# Side-chain substitutions in a minibinder for the UPF0102 protein COU78_06110

## The starting design

The starting design is a helical minibinder of 90 residues, directed at the UPF0102 protein COU78_06110 from an unclassified Candidatus Peregrinibacteria organism. All structures and binding effects described here are computer predictions, not experimental measurements.

Target sequence: MRNSSHHLMTGRAGEETAAVYLRSLGYSIYAQNVRVQRDEIDIIAYDPHERVLVFAEVKTRSVQDADFSPELNITSAKKKKLQRSSRYWIAEHAFEGGYRIDVITVVGDDVADHFHAIDIDPVL

Starting binder sequence: MNERAREFLEFLKAIASGDDSVFELVTDPTIARFLRELTRSERKSIGRKALRDFLKAIREADSEEALEDAVDEARAILAELLVRARRRRQ

A model of the two together, with the target as the first chain:
């Protein structure tokens, strides 16, 4: 195995790390890399403790970028896309419970932060 | 005008009119399922709201990507409105 781990960290490796992390919390993973219209949802999971769907965005950062952004670096445009895709998925599957949108940051092979129920303003 | 936006606009007009031809126009199976479960009056009410909001959004869109975003957003909101209306009848 050469140094391809850096490339794996920036994509699917980070999502797999996040999925393993969510399973360790007791969540069920329903789907990964789900296309909804023109958008993509990284992970759809179920939190059995709060009884809600979790739409998780995974952000992979290199070790040298990890010191930079304690605040959630999700643009207004990305928040809007996350909200519309989650709403559509919920409607499509007729889910009647609550939901939340989380952000999981991955540095190296570890989850660095888990931002729970990020603040999403009403759309229009 | 963007082709997606034009097609969606015509679809919303059909919903808002209450014309049963909407069932020949719908291509989204999720929306089709929900429309069939509502009364004509419910479809017209939702359609008029969705149409008004969508017309505003496309008028304010300043790029091709903004038009595409407006369509995606409006479709998601429409699906949500239809599901809510269906649930109130249960």

Residues belong to the binder unless labelled as the target's. Helix 5 supplies most of the interface. Its Glu65, Glu68, Asp69 and Asp72 form salt bridges with target Arg38, in a loop, and the aspartates also pair with target Arg84, in a helix. Farther along, Ala76, Ala79 and Val83 rest on that target helix, which also carries Tyr88 and Ala91. Asp28, in a loop, and Thr30, Arg33 and Phe34, in helix 3, meet the same region.

## Step 1: p.Glu73Ser

With p.Glu73Ser, the modelled interaction is essentially unchanged. Glu73, in helix 5, packs against target Arg84, whereas the short, neutral serine only grazes target Lys80 and Arg84. The glutamate's packing apparently contributes little, and the starting design is retained.

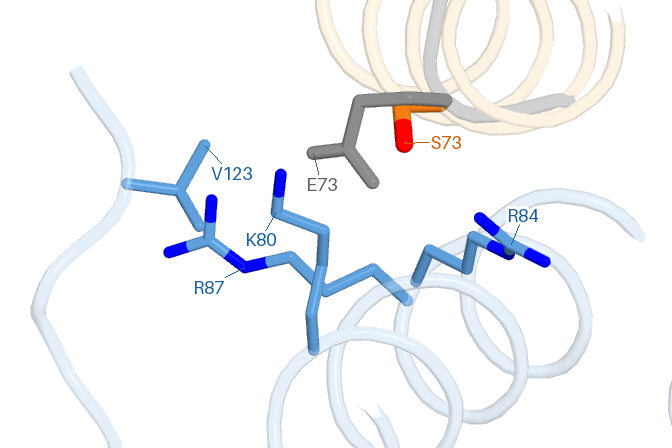
Close-up of p.Glu73Ser with target Lys80, Arg84 and Arg87, showing the old side chain in gray, the new one in orange and target residues in blue. The close-ups each come from a single predicted structure, whose polar contacts are dashed; a bond that most other predictions lack is treated as absent in the text.

## Step 2: p.Glu68Tyr

The substitution p.Glu68Tyr leaves the modelled interaction about as strong as before. Glu68, in helix 5, meets target Arg38 through packing, a salt bridge and a backbone hydrogen bond. Tyrosine keeps only the packing, which suggests that the charge here is dispensable. It is not carried forward.

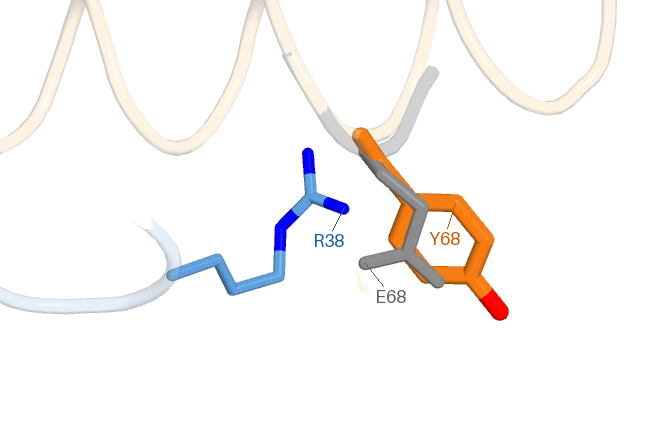
The p.Glu68Tyr substitution beside target Arg38.

## Step 3: p.Glu65Tyr/p.Val83Leu

Under p.Glu65Tyr/p.Val83Leu, the modelled interaction gets weaker. The variant has no reliable pose, so its contacts are unknown. Tyrosine cannot reproduce the salt bridge from Glu65 to target Arg38, and leucine may crowd target Ala91, where Val83 sits. Either helix 5 substitution could be responsible, and both are dropped.

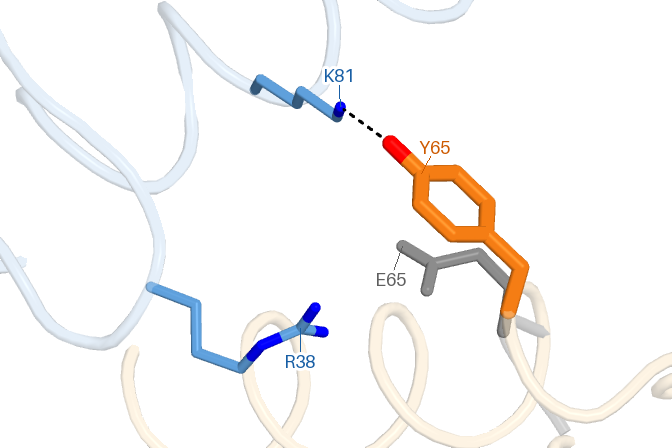
The p.Glu65Tyr substitution with target Arg38 and Lys81.

## Step 4: p.Arg4Trp/p.Thr30Glu

The pair p.Arg4Trp/p.Thr30Glu makes the modelled interaction far weaker, and the binder cannot be placed with confidence. Tryptophan removes a positive charge near target Arg38 but adds considerable bulk to helix 1. Glutamate puts a negative charge where Thr30 packs against target Glu92, so repulsion is plausible, though untested on its own. Neither is kept.

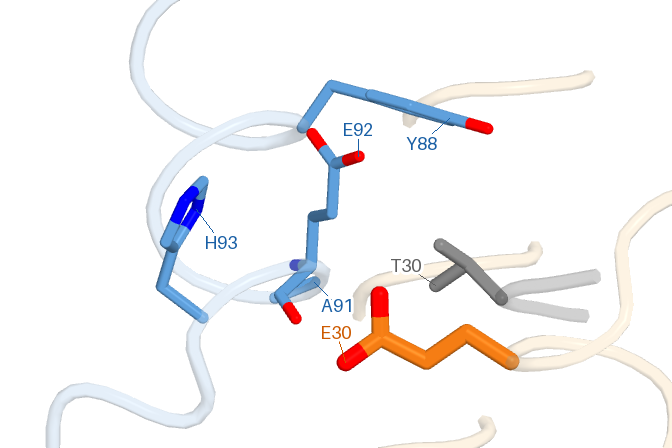
The p.Thr30Glu substitution laid onto the earlier design's pose, with target Tyr88, Ala91, Glu92 and His93.

## Step 5: p.Glu68Leu

With p.Glu68Leu, the modelled interaction gets stronger. Leucine gives up the salt bridge to target Arg38 but retains the packing and the backbone hydrogen bond that tyrosine loses. A compact, helix-favoring hydrophobic residue may suit the nonpolar stem of this arginine, whose charge still has other acidic partners. This variant becomes the best design so far.

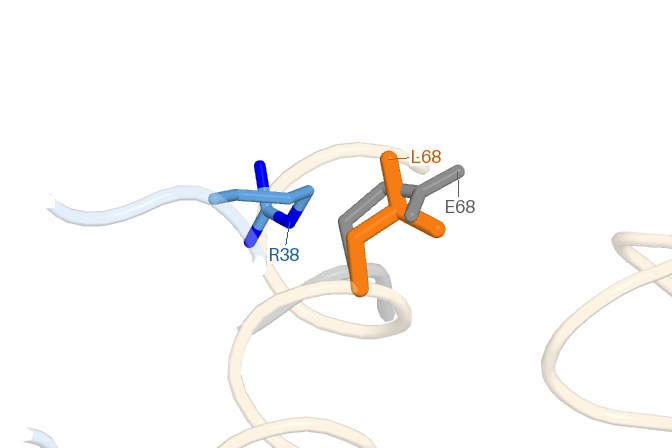
The p.Glu68Leu substitution beside target Arg38.

## Step 6: p.Glu73Asp/p.Ala76Leu

The modelled interaction gets stronger with p.Glu73Asp/p.Ala76Leu. In the Leu68 design, Glu73 packs against target Arg84 and forms a salt bridge with it; the shorter aspartate pairs with both target Lys80 and Arg84. Ala76 touches target Arg84 and Tyr88, and leucine extends this packing to target Arg87. Asp69 also trades its salt bridge with target Arg38 for one with target Lys80.

Better charge pairing and fuller packing could both contribute, and this step cannot separate them. Both substitutions are carried forward.

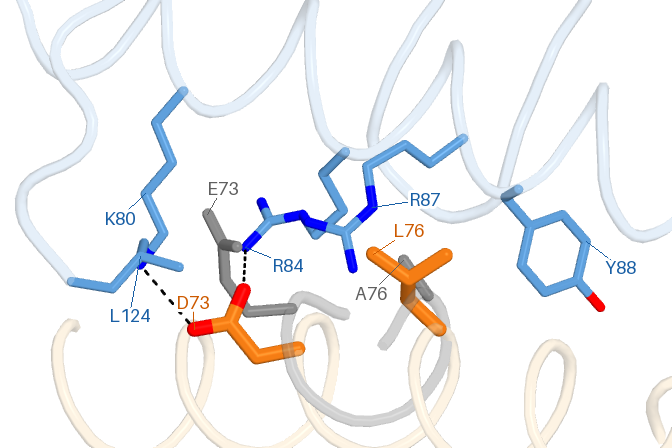
The p.Glu73Asp/p.Ala76Leu pair with target Lys80, Arg84, Arg87, Tyr88 and Leu124.

## Step 7: p.Asp28Tyr/p.Leu76Pro

Introducing p.Asp28Tyr/p.Leu76Pro leaves the modelled interaction much weaker, with no dependable pose. Tyrosine replaces the loop aspartate that hydrogen-bonds to target Tyr88. Proline removes the leucine lying against target Arg84, Arg87 and Tyr88 and, lacking a backbone amide hydrogen, probably distorts helix 5. Their shares of the loss are unknown, and both are discarded.

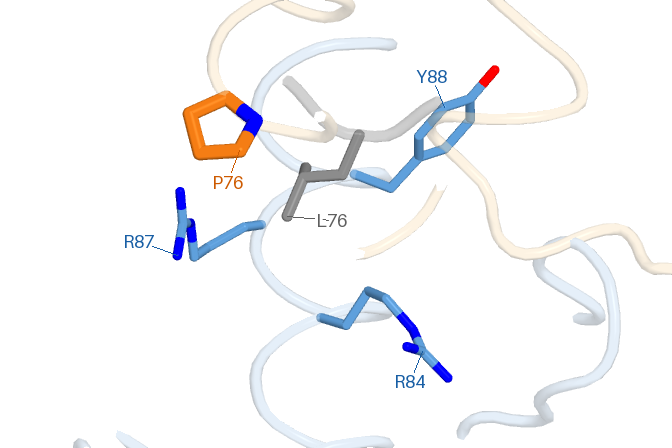
The p.Leu76Pro substitution laid onto the earlier design's pose, with target Arg84, Arg87 and Tyr88.

## Step 8: p.Glu65Leu

On its own, p.Glu65Leu makes the modelled interaction far weaker. The salt bridge to target Arg38 disappears, leucine finds no lasting contact, and Leu68 stops packing against that arginine. Glu65 therefore seems to secure this end of helix 5, a reading that also fits step 3. The glutamate stays.

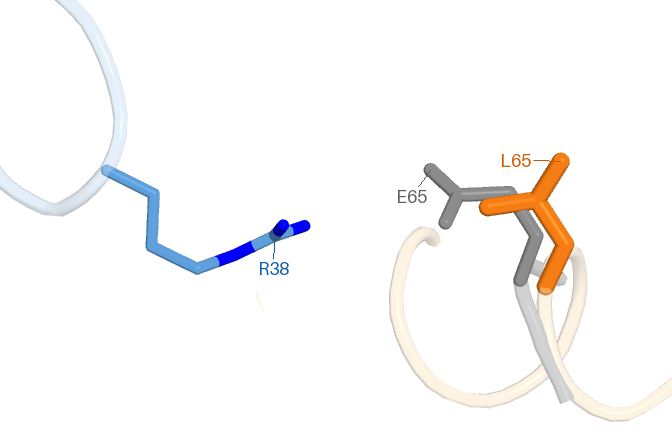
The p.Glu65Leu substitution near target Arg38.

## Step 9: p.Ala79Leu

The substitution p.Ala79Leu yields a stronger modelled interaction. Ala79, in helix 5, reaches only target Tyr88, while leucine also covers target Ala91 and Glu92. Elsewhere, Asp72 gains a backbone hydrogen bond to target Gln37 and packing against target Arg38. The larger side chain probably fills space along the target helix and seats the binder more closely. Leu79 joins the best design so far.

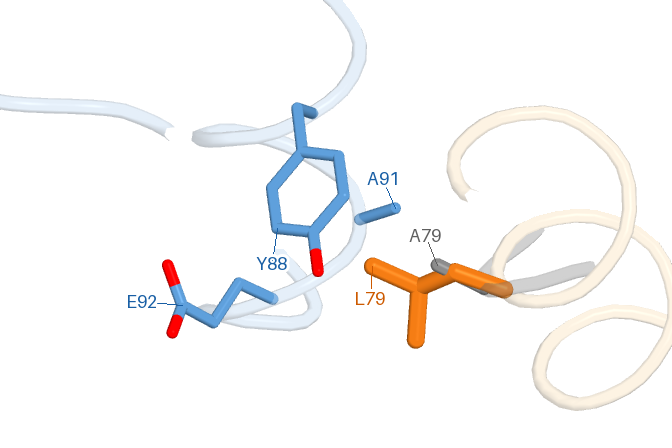
The p.Ala79Leu substitution with target Tyr88, Ala91 and Glu92.

## Step 10: p.Leu76Ala

With the reversion p.Leu76Ala, the modelled interaction becomes much weaker. Leucine spans target Arg84, Arg87 and Tyr88, but alanine merely brushes target Arg84. Asp72 loses its backbone hydrogen bond to target Gln37, and small gains at Leu68 and Glu80 do not compensate. This isolates the value of Leu76 in the present design, most likely as a space-filling side chain, and it is retained.

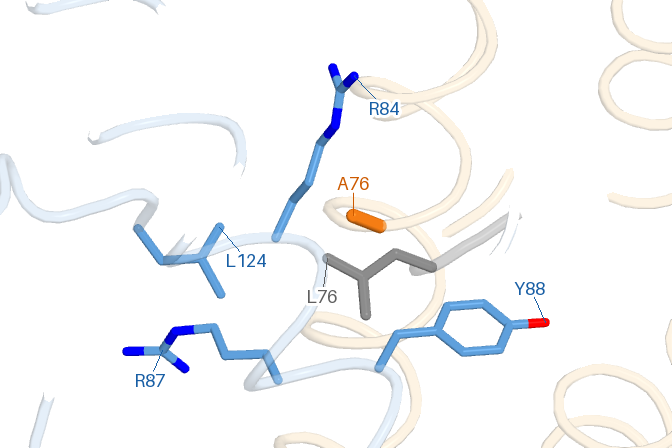
The p.Leu76Ala substitution with target Arg84, Arg87, Tyr88 and Leu124.

## Step 11: p.Ser21Lys/p.Arg48Lys

No appreciable change in the modelled interaction follows p.Ser21Lys/p.Arg48Lys. Neither position 21, in helix 2, nor position 48, in helix 4, holds a steady contact with the target before or after, which probably explains the tolerance. The pair is not adopted.

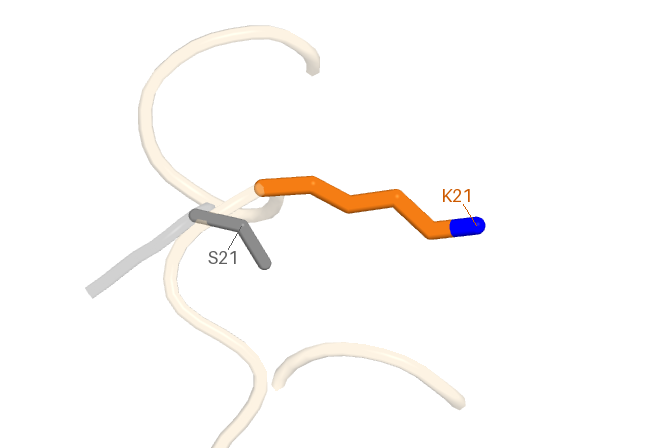
The p.Ser21Lys substitution, with no target residue close enough to draw.

## Step 12: p.Thr30Ala

The modelled interaction holds roughly level with p.Thr30Ala. Alanine packs against target Glu92 as threonine does, while Arg33 and Arg87 gain hydrogen bonds to the backbone of target Glu92 and Phe95, respectively. The threonine hydroxyl appears unnecessary, but removing it brings no clear benefit, so Thr30 stays.

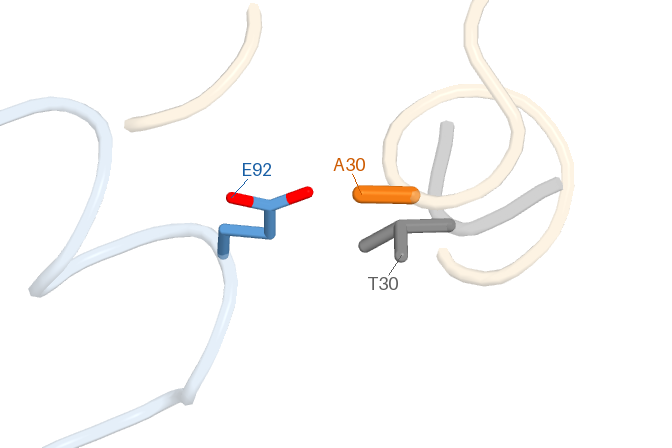
The p.Thr30Ala substitution beside target Glu92.

## Step 13: p.Leu68Trp/p.Glu80Tyr

Together, p.Leu68Trp/p.Glu80Tyr make the modelled interaction far weaker, and the pose becomes uncertain. Tryptophan may be too large for the place Leu68 occupies against target Arg38, although tyrosine is tolerated there in step 2. Tyr80, also in helix 5, cannot form the salt bridge that Glu80 makes with target Arg87. The cause remains unresolved, and both are rejected.

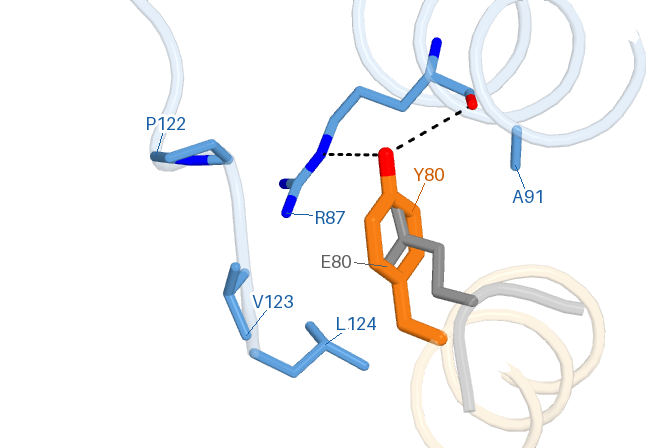
The p.Glu80Tyr substitution with target Arg87, Ala91, Pro122, Val123 and Leu124.

## Step 14: p.Leu67Glu

After p.Leu67Glu, the modelled interaction is much the same. Although position 67 lies in helix 5, neither side chain engages the target, so the added acid finds no partner there. Arg4 loses its packing against target Arg38 at no evident cost. Leu67 is retained.

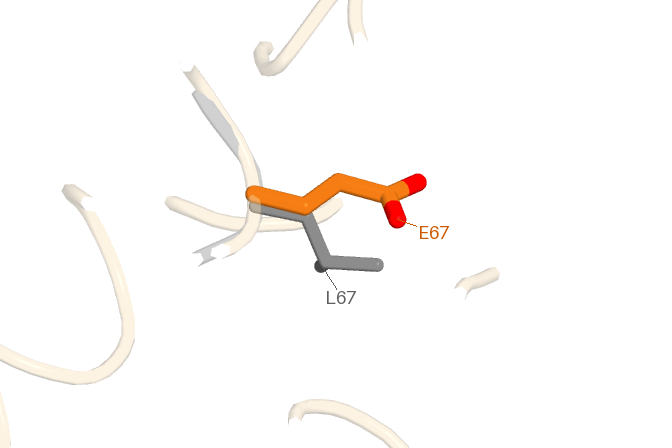
The p.Leu67Glu substitution, with no target residue near enough to show.

## Step 15: p.Phe11Leu

The substitution p.Phe11Leu has little effect on the modelled interaction. It exchanges one hydrophobic residue for another in helix 1, and neither makes a stable target contact. Arg75 stops packing against target Tyr88, apparently without consequence. Phe11 is kept.

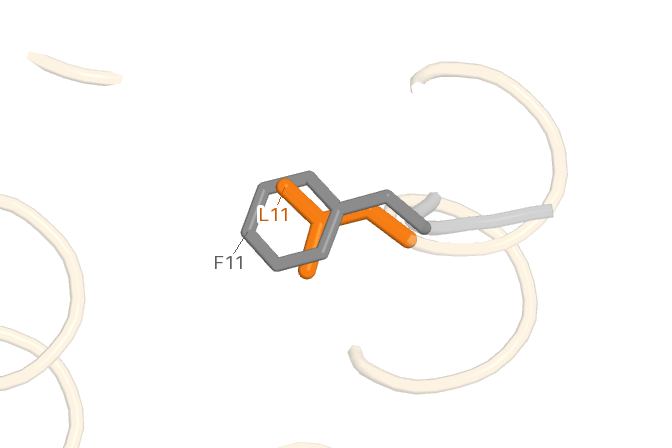
The p.Phe11Leu substitution, with no target residue within drawing range.

## Step 16: p.Ser17Gly

With p.Ser17Gly, the modelled interaction stays about level. This helix 1 position has no persistent target contact with either residue. Asp28 no longer lies near the like charge of target Glu92, and Asp72 loses packing against target Arg38, shifts that may offset each other. Glycine is not adopted.

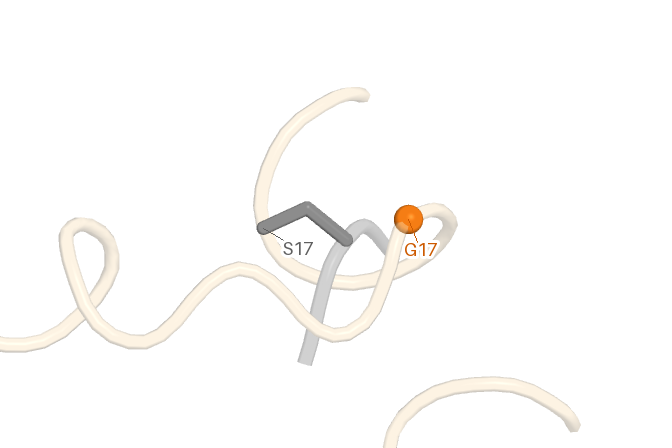
The p.Ser17Gly substitution, with no target residue close enough to include.

## Step 17: p.Leu76Ala/p.Arg86Leu

The combination p.Leu76Ala/p.Arg86Leu gives a far weaker modelled interaction. Alanine keeps the packing against target Tyr88 but loses target Arg84 and Arg87, and Asp69 no longer pairs with target Lys80. Asp73, Glu80 and Arg87 gain contacts without making up the loss. Position 86, in helix 5, stays out of steady contact either way. Given step 10, losing Leu76 is probably explanation enough, and neither substitution is kept.

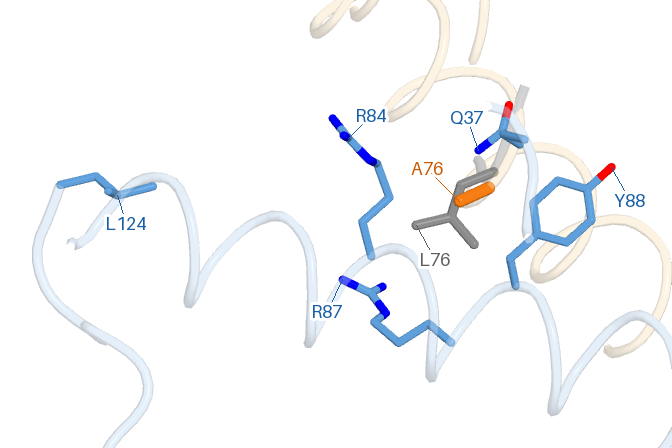
The p.Leu76Ala substitution with target Gln37, Arg84, Arg87, Tyr88 and Leu124.

## Step 18: p.Phe11Leu/p.Arg75Met

The modelled interaction is largely unaffected by p.Phe11Leu/p.Arg75Met. Position 11 again makes no lasting target contact. Arg75, in helix 5, hydrogen-bonds to target Gln37 and packs against target Gln37 and Tyr88, whereas methionine only skims them. Since p.Phe11Leu alone is neutral, these arginine contacts seem to add little. The best design so far stands.

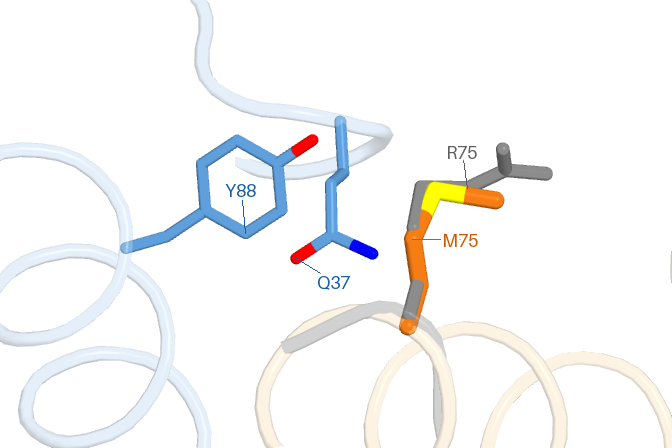
The p.Arg75Met substitution with target Gln37 and Tyr88.

## Step 19: p.Ser21Lys

Alone, p.Ser21Lys leaves the modelled interaction effectively unchanged. As in step 11, neither serine nor lysine at this helix 2 position settles against the target, and the substitution is not carried forward.

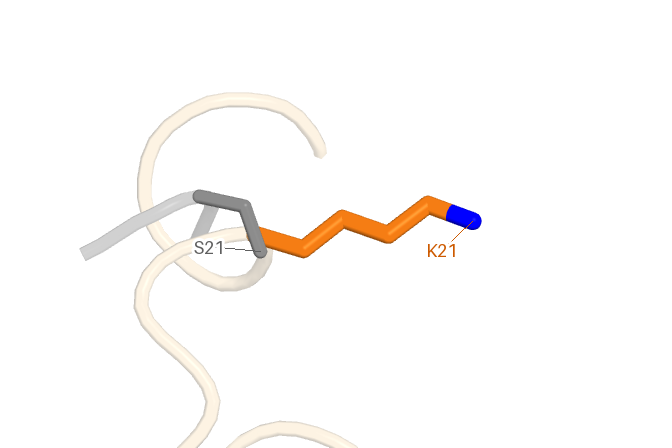
The p.Ser21Lys substitution, with no target residue near enough to appear.

## The resulting design

The best design overall comes from step 9 and carries p.Glu68Leu/p.Glu73Asp/p.Ala76Leu/p.Ala79Leu, all in helix 5. Its modelled interaction is far stronger than that of the starting design, and its interface is predicted with confidence.

Final binder sequence: MNERAREFLEFLKAIASGDDSVFELVTDPTIARFLRELTRSERKSIGRKALRDFLKAIREADSEEALLDAVDDARLILLELLVRARRRRQ

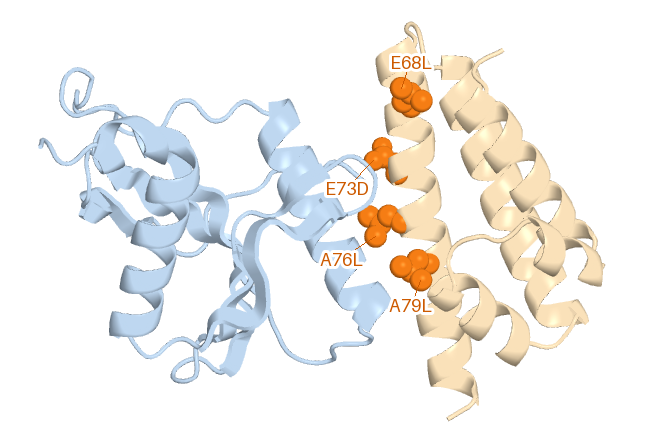
The whole final complex, with the target in pale blue, the binder in pale orange and the side chains that differ from the start as orange spheres.

## What this target wants from a binder

The predictions favor a helix that presents acids to the target's basic residues and leucines to the nonpolar surfaces among them. Leu76 lies against target Arg84, Arg87 and Tyr88, and Leu79 covers target Tyr88, Ala91 and Glu92; leucine is preferred over alanine at both positions. At position 68, leucine against target Arg38 is preferred over glutamate or tyrosine.

Among the acids, Glu65, paired with target Arg38, has the clearest support. Asp69 and Asp73 pair with target Lys80 and Arg84, Asp72 with target Arg38 and Arg84, and Glu80 with target Arg87, while Asp28 hydrogen-bonds to target Tyr88. Their individual contributions are not established. Position 30 accepts threonine or alanine, Arg75 appears replaceable, and the substitutions tried at positions 11, 17, 21, 48 and 67 make little difference.

The predictions most clearly disfavor replacing Glu65 with a hydrophobic residue or shrinking Leu76 to alanine. Proline within helix 5, an acid facing target Glu92, tryptophan at position 4 or 68, tyrosine at position 28 or 80, and leucine at position 83 also warrant caution, although each is tested only alongside another substitution.